# Sequence edits to a minibinder against a putative endodeoxyribonuclease

The target was a putative endodeoxyribonuclease from a viral metagenome, possibly one domain of the full protein. The binder was a 67-residue minibinder. All structures and effects described here were computed from modelled interfaces; none was measured in an experiment.

Target sequence: MRWTEQEWEDYAEGLRQARIRVERQRGMLIVIFGRPIAKKRPRFVRRGKFVSTYNCQETEEGRWLWEAKGQIHEMLTGPITMKCNFFFARPKSHFGTGKNHNKLKSSAPTFHTQTPDIDNLQKFVKDCLNGIAYKDDCQIIYVEASKMWAEADERTEIILM

Starting binder sequence: MEIKWRRVRVTNPVGVTQEAEVPESLVKDEESLLELSRSDDPDALVIRLPDGSEAPSVGRYRRIEIL

Predicted starting complex, target first:
């Protein structure tokens, strides 16, 4: 499910205001759309010729990093507080059918209690931003993280202070 | 039969711009590119990043400017 144009404009304005507030405190706001990515080991990536068609995770990680780099102005020095919000799209089974296709079922779960694990989501973010937003992730002294169902668009929201 | 790429400038949700490329065959106008980028079909718009890799456009863009 995706935001309507008006909902999108409201979200974008809220982000603009939040970015101004965060940057005045010398922090960063980073928002990357798309399914949140979790740190994992490849079980196999290339075994001879069989995995030649596409490597979707490496492509998604490259795009994620490119978008993140575009939002990072300088490296943060000193101790860092990191807050991450991970938003996953609800499957169609959470919604009604026919004319109710955009209405959430009363039986739909409130909380996202499925894979990926929240610690793997945090690990991906920490590793990707290492050397870009900060020199070493040991600078991070406090982490908040949440994993939730998206109200519409999948995304990862990150605040570094 | 080579894909011809058109340079574009995309604006992300926080107002920061970055350059990328889109297939020339998909370039009609900026509004139609933006609609493609917002499609539920992840293959509707493929972008080429500065490192030469290609990715589906799943990013949520406020603007796509044709250069």
């Amino acid at each position: 499910m995706r935001w309507t144009e008006q909902e999108w404009e409201d979200y974008a304005e809220g982000l603009r205001q939040a970015r101004i507030r965060v940057e005045r405190q010398r922090g960063m706001l980073i928002v990357i759309f798309g399914r949140p990515i979790a740190k994992k080991r490849p079980r196999f990536v290339r075994r001879g010729k069989f995995v030649s068609t596409y490597n979707c995770q490496e492509t998604e990680e490259g795009r994620w990093l490119w978008e993140a780099k575009g939002q990072i102005h300088e490296m943060l020095t000193g101790p860092i507080t990191m807050k991450c919000n991970f938003f996953f799209a609800r499957p169609k089974s959470h919604f009604g059918t026919g004319k109710n296709h955009n209405k959430l079922k009363s039986s739909a779960p409130t909380f996202h209690t499925q894979t990926p694990d929240i610690d793997n989501l945090q690990k991906f973010v920490k590793d990707c931003l290492n050397g870009i937003a900060y020199k070493d992730d040991c600078q991070i002294i406090y982490v908040e993280a949440s994993k939730m169902w998206a109200e519409a668009d999948e995304r990862t929201e990150i605040i570094l202070m | 039969m080579e894909i011809k790429w058109r340079r574009v400038r995309v604006t992300n949700p926080v107002g920061v711009t970055q350059e990328a490329e889109v297939p020339e065959s998909l370039v009609k106008d900026e509004e139609s590119l933006l609609e493609l980028s917002r499609s539920d079909d992840p293959d509707a718009l493929v972008i080429r990043l500065p490192d030469g890799s290609e990715a589906p456009s799943v990013g949520r863009y406020r603007r796509i400017e044709i250069l």

The site combined target helix residues, notably W8, L15, R19, R63, W66, E67 and Q71, with strand residues V31 and F33 and loop residues M1, R2, W3, G34 and D153. It therefore offered exposed aromatic surface ringed by charge. In the starting model, binder residues V10, Q18, A20, I47, L49 and P50 all contacted target W66. Binder P13 and R60 lay against target W8 and F33, and R60 also formed a salt bridge with target D153. Each candidate below was compared with the current lead, the best design up to that point.

## P56Y and R60V

The first candidate changed P56, in binder strand 4, to tyrosine and R60, in a loop, to valine. It was predicted to bind more weakly, and the starting design remained the current lead. R60 had packed against target W8, F33 and D153 and paired with D153, although target R2 lay close by with the same charge. Valine is uncharged and could not keep the salt bridge, which probably contributed. P56 had made only slight contact with target T59 and R63. Neither new side chain was placed reliably, so the two effects could not be separated.

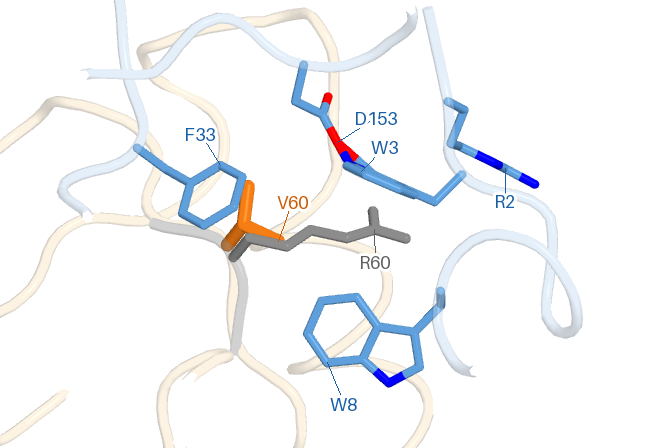
Close-up of R60V, with the old side chain in gray, the new one in orange and target residues R2, W3, W8, F33 and D153 in blue. These views use one predicted model apiece and draw its polar contacts as dashes; some don't hold up in repeat predictions, and the text doesn't count them.

## V14L and V58R

Two loop residues were edited here: V14 to leucine and V58 to arginine. This candidate was predicted to bind more tightly and became the current lead, carrying both edits forward. V14 had packed against target L15, R19 and Q71, with a backbone hydrogen bond to R19. L14 gave up that bond and the Q71 contact but reached target L29, as might be expected of a larger hydrophobic side chain. V58 had touched only target R63; R58 added G34 and a salt bridge with E60, at the price of sitting near the like-charged R63. The share owed to each edit remained open.

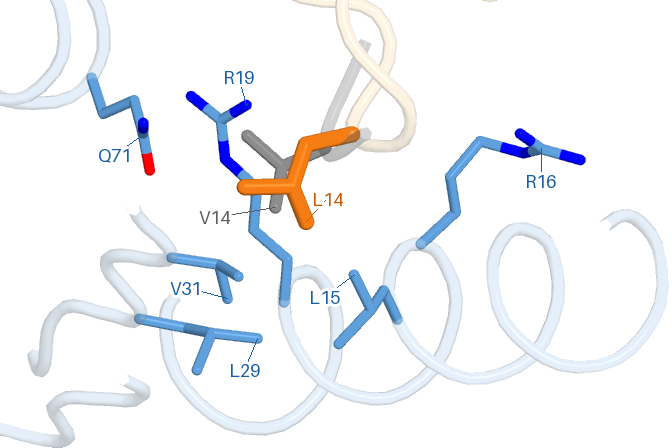
Close-up of V14L with target residues L15, R16, R19, L29, V31 and Q71.

## L14F and P56E

The next candidate replaced L14 with phenylalanine and P56 with glutamate. It was predicted to bind far more weakly, so L14 and P56 were kept. L14 had been in contact with target L15, R19 and L29, and the bulkier aromatic ring may not have fitted among them. P56 had only grazed target E60 and R63. Both new side chains were modelled without confidence, and the loss could not be assigned to either.

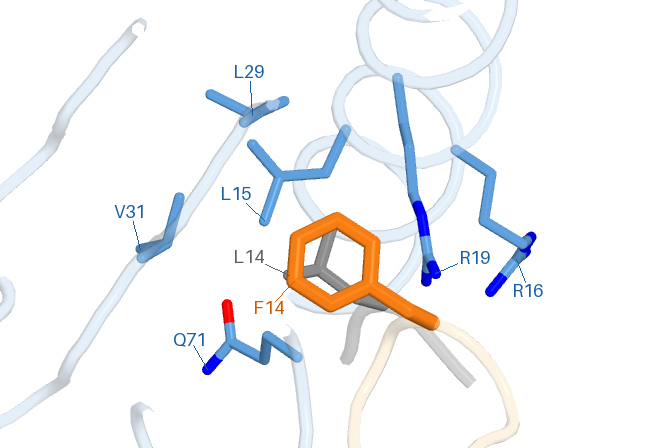
Close-up of L14F with target residues L15, R16, R19, L29, V31 and Q71.

## Q18M and R58Y

Here Q18, in binder strand 2, became methionine and the loop residue R58 became tyrosine. The candidate was predicted to bind more weakly, and neither edit was retained. The Q18 side chain had hydrogen-bonded to the backbone of target W66. M18 still packed against W66 and G70 and gained E67, but its nonpolar side chain could not replace that bond. Y58 kept target G34 and R63 while losing the salt bridge with E60. Either loss of a polar interaction may have mattered, even though binder V10 and E19 gained contacts with W66.

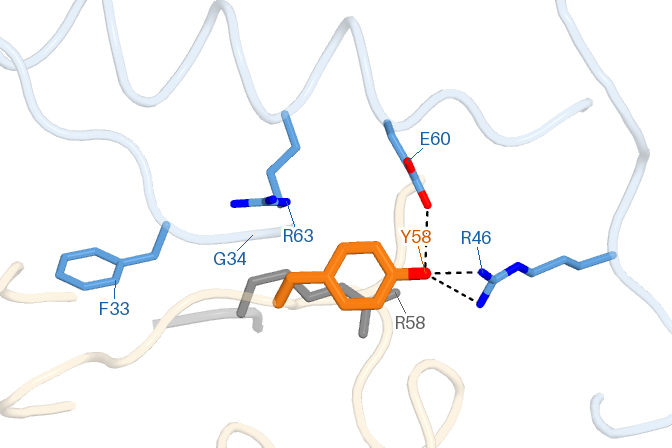
Close-up of R58Y with target residues F33, G34, R46, E60 and R63.

## G59I

A single edit exchanged G59, in the loop beside R60, for isoleucine. The candidate was predicted to bind far more tightly and became the current lead, with I59 carried forward. Glycine, lacking a side chain, had made only marginal contact with target F33. I59 packed against both F33 and E67, and the added hydrophobic surface beside an aromatic residue is the likely source of the gain. Elsewhere, binder V10 regained W66, N12 reached F33 and R38 packed against W8, while V16 lost its contact with G70.

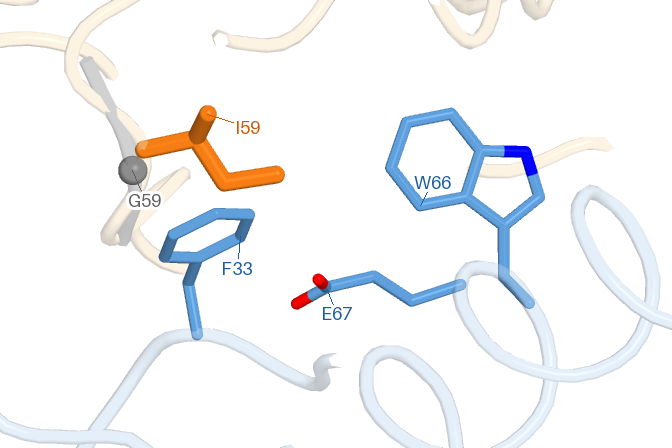
Close-up of G59I with target residues F33, W66 and E67.

## D40R and R58P

D40, in a loop near the target's N-terminus, was changed to arginine, and R58 to proline. This candidate was predicted to bind more weakly, and the current lead stood. The D40 side chain had hydrogen-bonded to the backbone of target M1 and R2. R40 instead faced R2 with a like charge, a plausible source of repulsion. P58 retained target G34 and R63 but lost the salt bridge with E60. The edits were not tested apart.

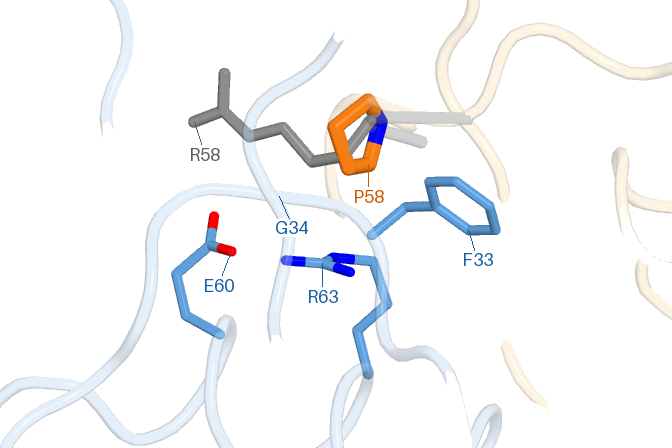
Close-up of R58P with target residues F33, G34, E60 and R63.

## R38D and P56R

This candidate carried aspartate in place of R38, in the binder's helix, and arginine in place of P56. It was predicted to bind far more weakly, and both original residues stayed. R38 had packed against target W8 and paired with E5. D38 reversed the charge, so it could no longer pair with E5; it bridged to R2 instead, but the W8 contact was gone. R56 touched its surroundings as lightly as proline had. Binder P13 and L14 also lost contacts, so the damage may have spread beyond the edited positions.

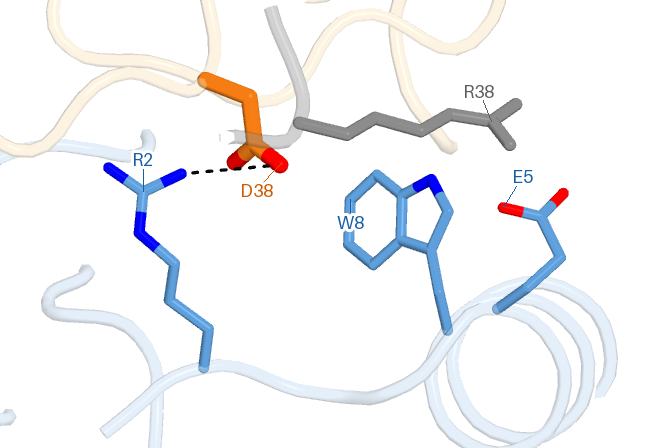
Close-up of R38D with target residues R2, E5 and W8.

## E19D and R60K

Both edits preserved charge: E19, in strand 2, became aspartate, and R60 became lysine. Even so, the candidate was predicted to bind far more weakly and was not adopted. The backbone of E19 had hydrogen-bonded to target W66, a bond absent with D19. K60 kept the salt bridge with target D153 and the contact with W8, but lost W3 and the backbone hydrogen bond to W8. The result suggests that charge alone was not enough at these positions, though the edits could not be ranked.

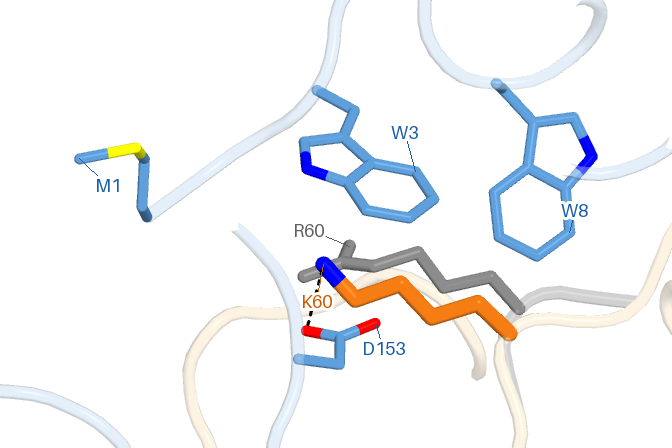
Close-up of R60K with target residues M1, W3, W8 and D153.

## R58V

R58 was returned to valine on its own, now beside I59. The candidate was predicted to bind about as tightly as the current lead, which was left unchanged. V58 kept target G34 and R63 but gave up the salt bridge with E60. Valine also removed the like charge near R63, and these two effects may have cancelled.

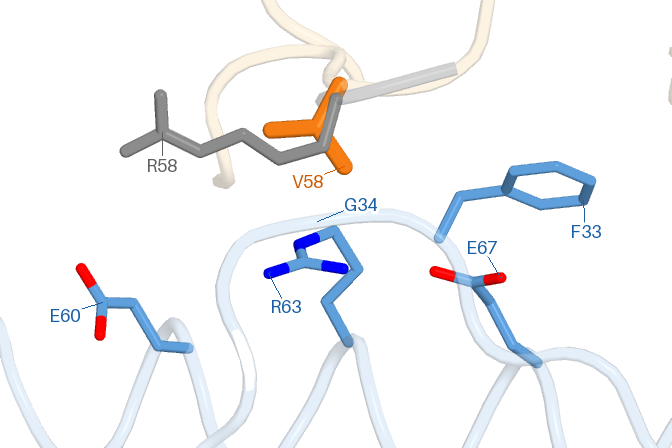
Close-up of R58V with target residues F33, G34, E60, R63 and E67.

## P50A

P50, in the loop after strand 3, was edited to alanine. This single change was predicted to weaken binding greatly, and P50 was kept. Proline had packed against target W66. Alanine offers less nonpolar surface to an aromatic residue, which may explain the loss, although its position was not modelled with confidence.

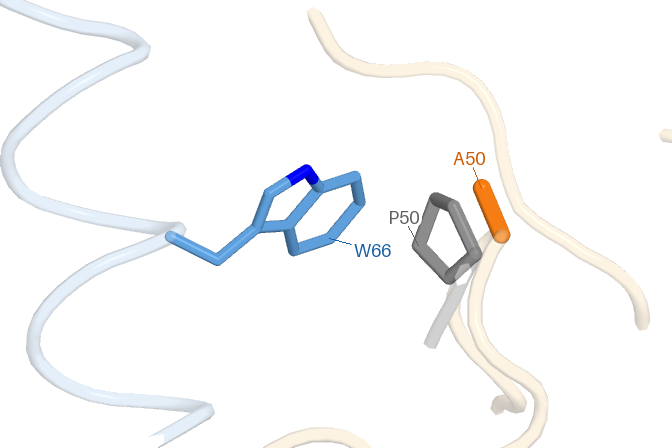
Close-up of P50A with target residue W66.

## E2N and D40E

E2, in a loop, was changed to asparagine, and D40 to glutamate. Predicted binding was essentially unchanged, and the current lead was retained. Residue 2 had no steady contact with the target before or after. E40 still packed against target R2 but lost M1 and the side-chain hydrogen bonds to the backbone of M1 and R2. The contacts do not explain why this loss carried no visible cost.

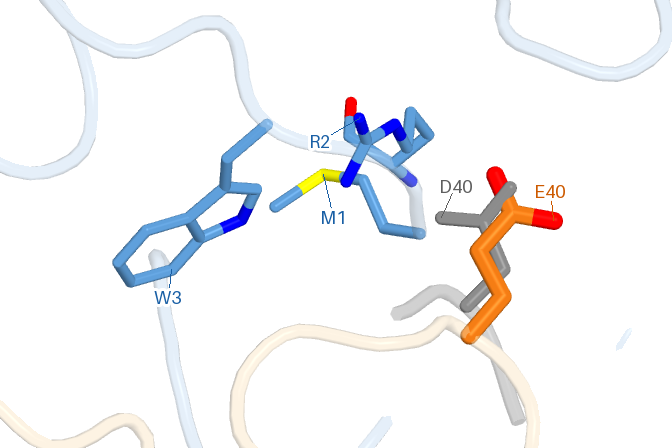
Close-up of D40E with target residues M1, R2 and W3.

## S53T and R58V

Valine was tried again at position 58, this time with S53, in strand 4, changed to threonine. The candidate was predicted to bind more tightly and became the current lead, with T53 and V58 carried forward. S53 had made no steady contact, whereas T53 packed against target T59. V58 touched F33 as well as G34 and R63. Because R58V alone had made little difference, the improvement probably depended on T53, whose extra methyl group adds contact surface.

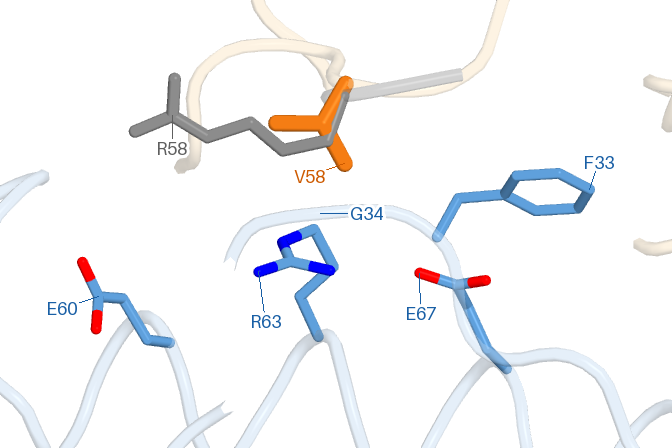
Close-up of R58V, tested together with S53T, with target residues F33, G34, E60, R63 and E67.

## A55K and V58P

In strand 4, A55 became lysine, and the neighbouring loop residue V58 became proline. The candidate was predicted to bind far more weakly, leaving the current lead in place. K55 formed a new salt bridge with target E60, where A55 had barely met T59. P58 lost target F33, and binder E19 and D40 lost contacts with W66 and M1. The new charge pair evidently did not make up for the other changes.

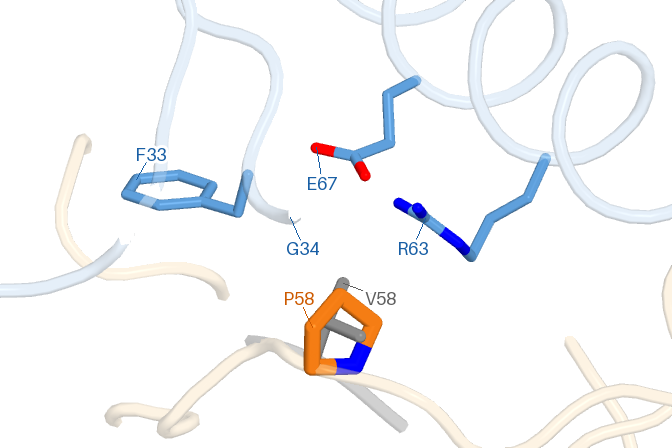
Close-up of V58P with target residues F33, G34, R63 and E67.

## P50Q and P56H

Both prolines were edited, P50 to glutamine and P56 to histidine. The candidate was predicted to bind far more weakly and was set aside. Q50 replaced the packing of P50 on target W66 with a hydrogen bond, a polar exchange that seems a poor substitute on an aromatic surface. Position 56 stayed at the margin of target R63 throughout, so its contacts explain little.

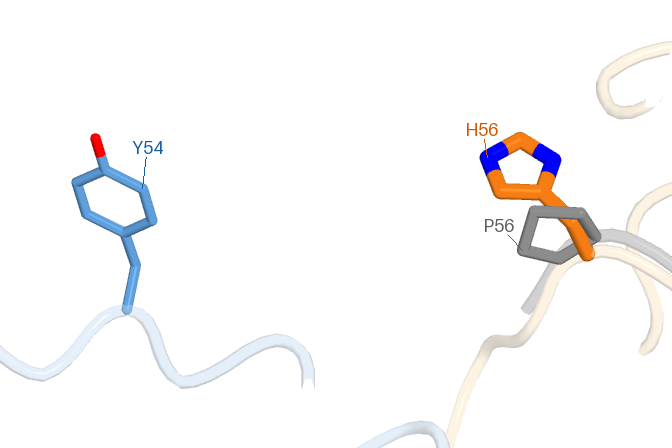
Close-up of P56H with target residue Y54.

## E19K and R38Q

E19 was changed to lysine and R38 to glutamine. Predicted binding was far weaker, and both residues were kept. E19 had supplied a backbone hydrogen bond to target W66, and R38 had packed against W8. Neither replacement settled into a reliable position, so the contacts do not show which edit did the harm.

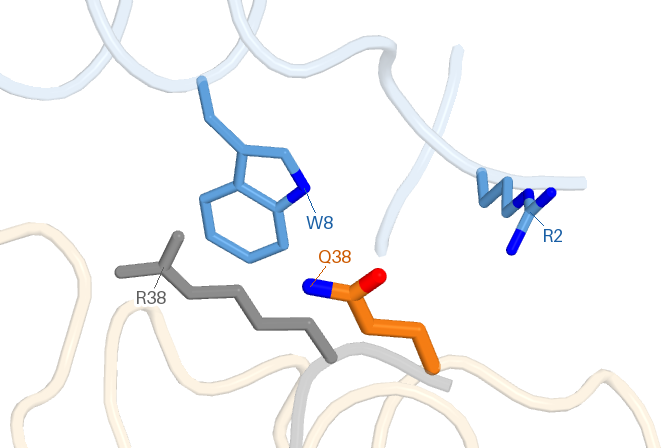
Close-up of R38Q with target residues R2 and W8.

## Q18T and A55V

Q18 became threonine, and A55 became valine. This candidate too was predicted to bind far more weakly, and the current lead was unchanged. Q18 had packed against target W66 and G70 while its side chain hydrogen-bonded to the W66 backbone; the shorter threonine may not have reached as far. A55 had only brushed target T59. Both new side chains were placed without confidence.

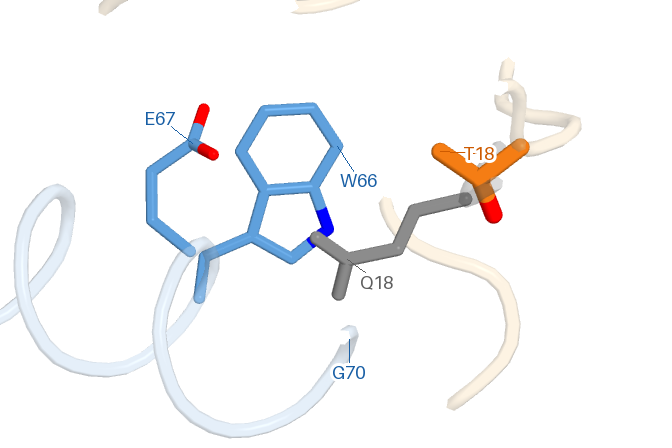
Close-up of Q18T with target residues W66, E67 and G70.

## The overall best design

The best design was the candidate with S53T and R58V. It differed from the start by V14L, S53T and G59I, position 58 having returned to valine, and was predicted to bind far more tightly than the starting design.

Final binder sequence: MEIKWRRVRVTNPLGVTQEAEVPESLVKDEESLLELSRSDDPDALVIRLPDGTEAPSVIRYRRIEIL

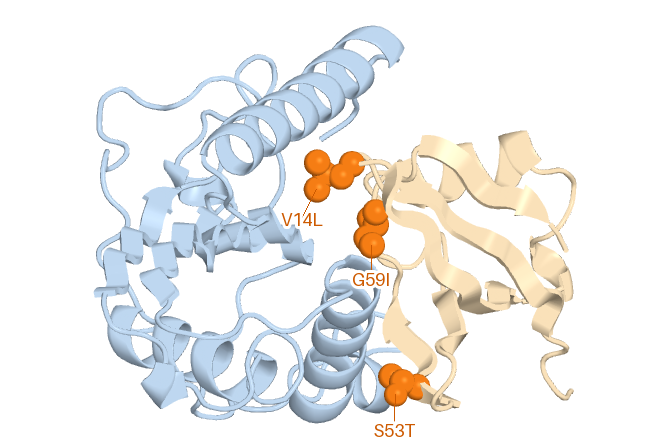
The whole final complex, with the target in pale blue, the binder in pale orange and the side chains that differ from the start as orange spheres.

## What this target wants from a binder

The predictions favor a nonpolar surface over target W66, built from binder V10, A20, I47, L49 and P50. P50 is the best supported of these: alanine alone was costly, and glutamine fared badly alongside another edit. Q18 adds a side-chain hydrogen bond to the W66 backbone, and both candidates that replaced it were weaker, though each carried a second edit.

Around target F33, a branched hydrophobic residue at position 59 is favored, with the clearest support of any gain. Leucine at 14 suits the patch around target L15 and R19, while phenylalanine appeared only in a much weaker pair. Threonine at 53 is probably useful against target T59. Position 58 tolerates arginine or valine about equally; tyrosine and proline appeared only in weaker candidates, always with partners.

Near the charged rim, arginine at 60 is the safest choice, since it combines a salt bridge to target D153 with packing on W3 and W8. Arginine at 38, glutamate at 19 and proline at 56 are also best left alone, although their replacements were never tested singly. At position 40 an acidic residue is preferable to arginine, which would sit near target R2. The broader caution is that a new salt bridge or hydrogen bond did not reliably compensate for lost contacts elsewhere.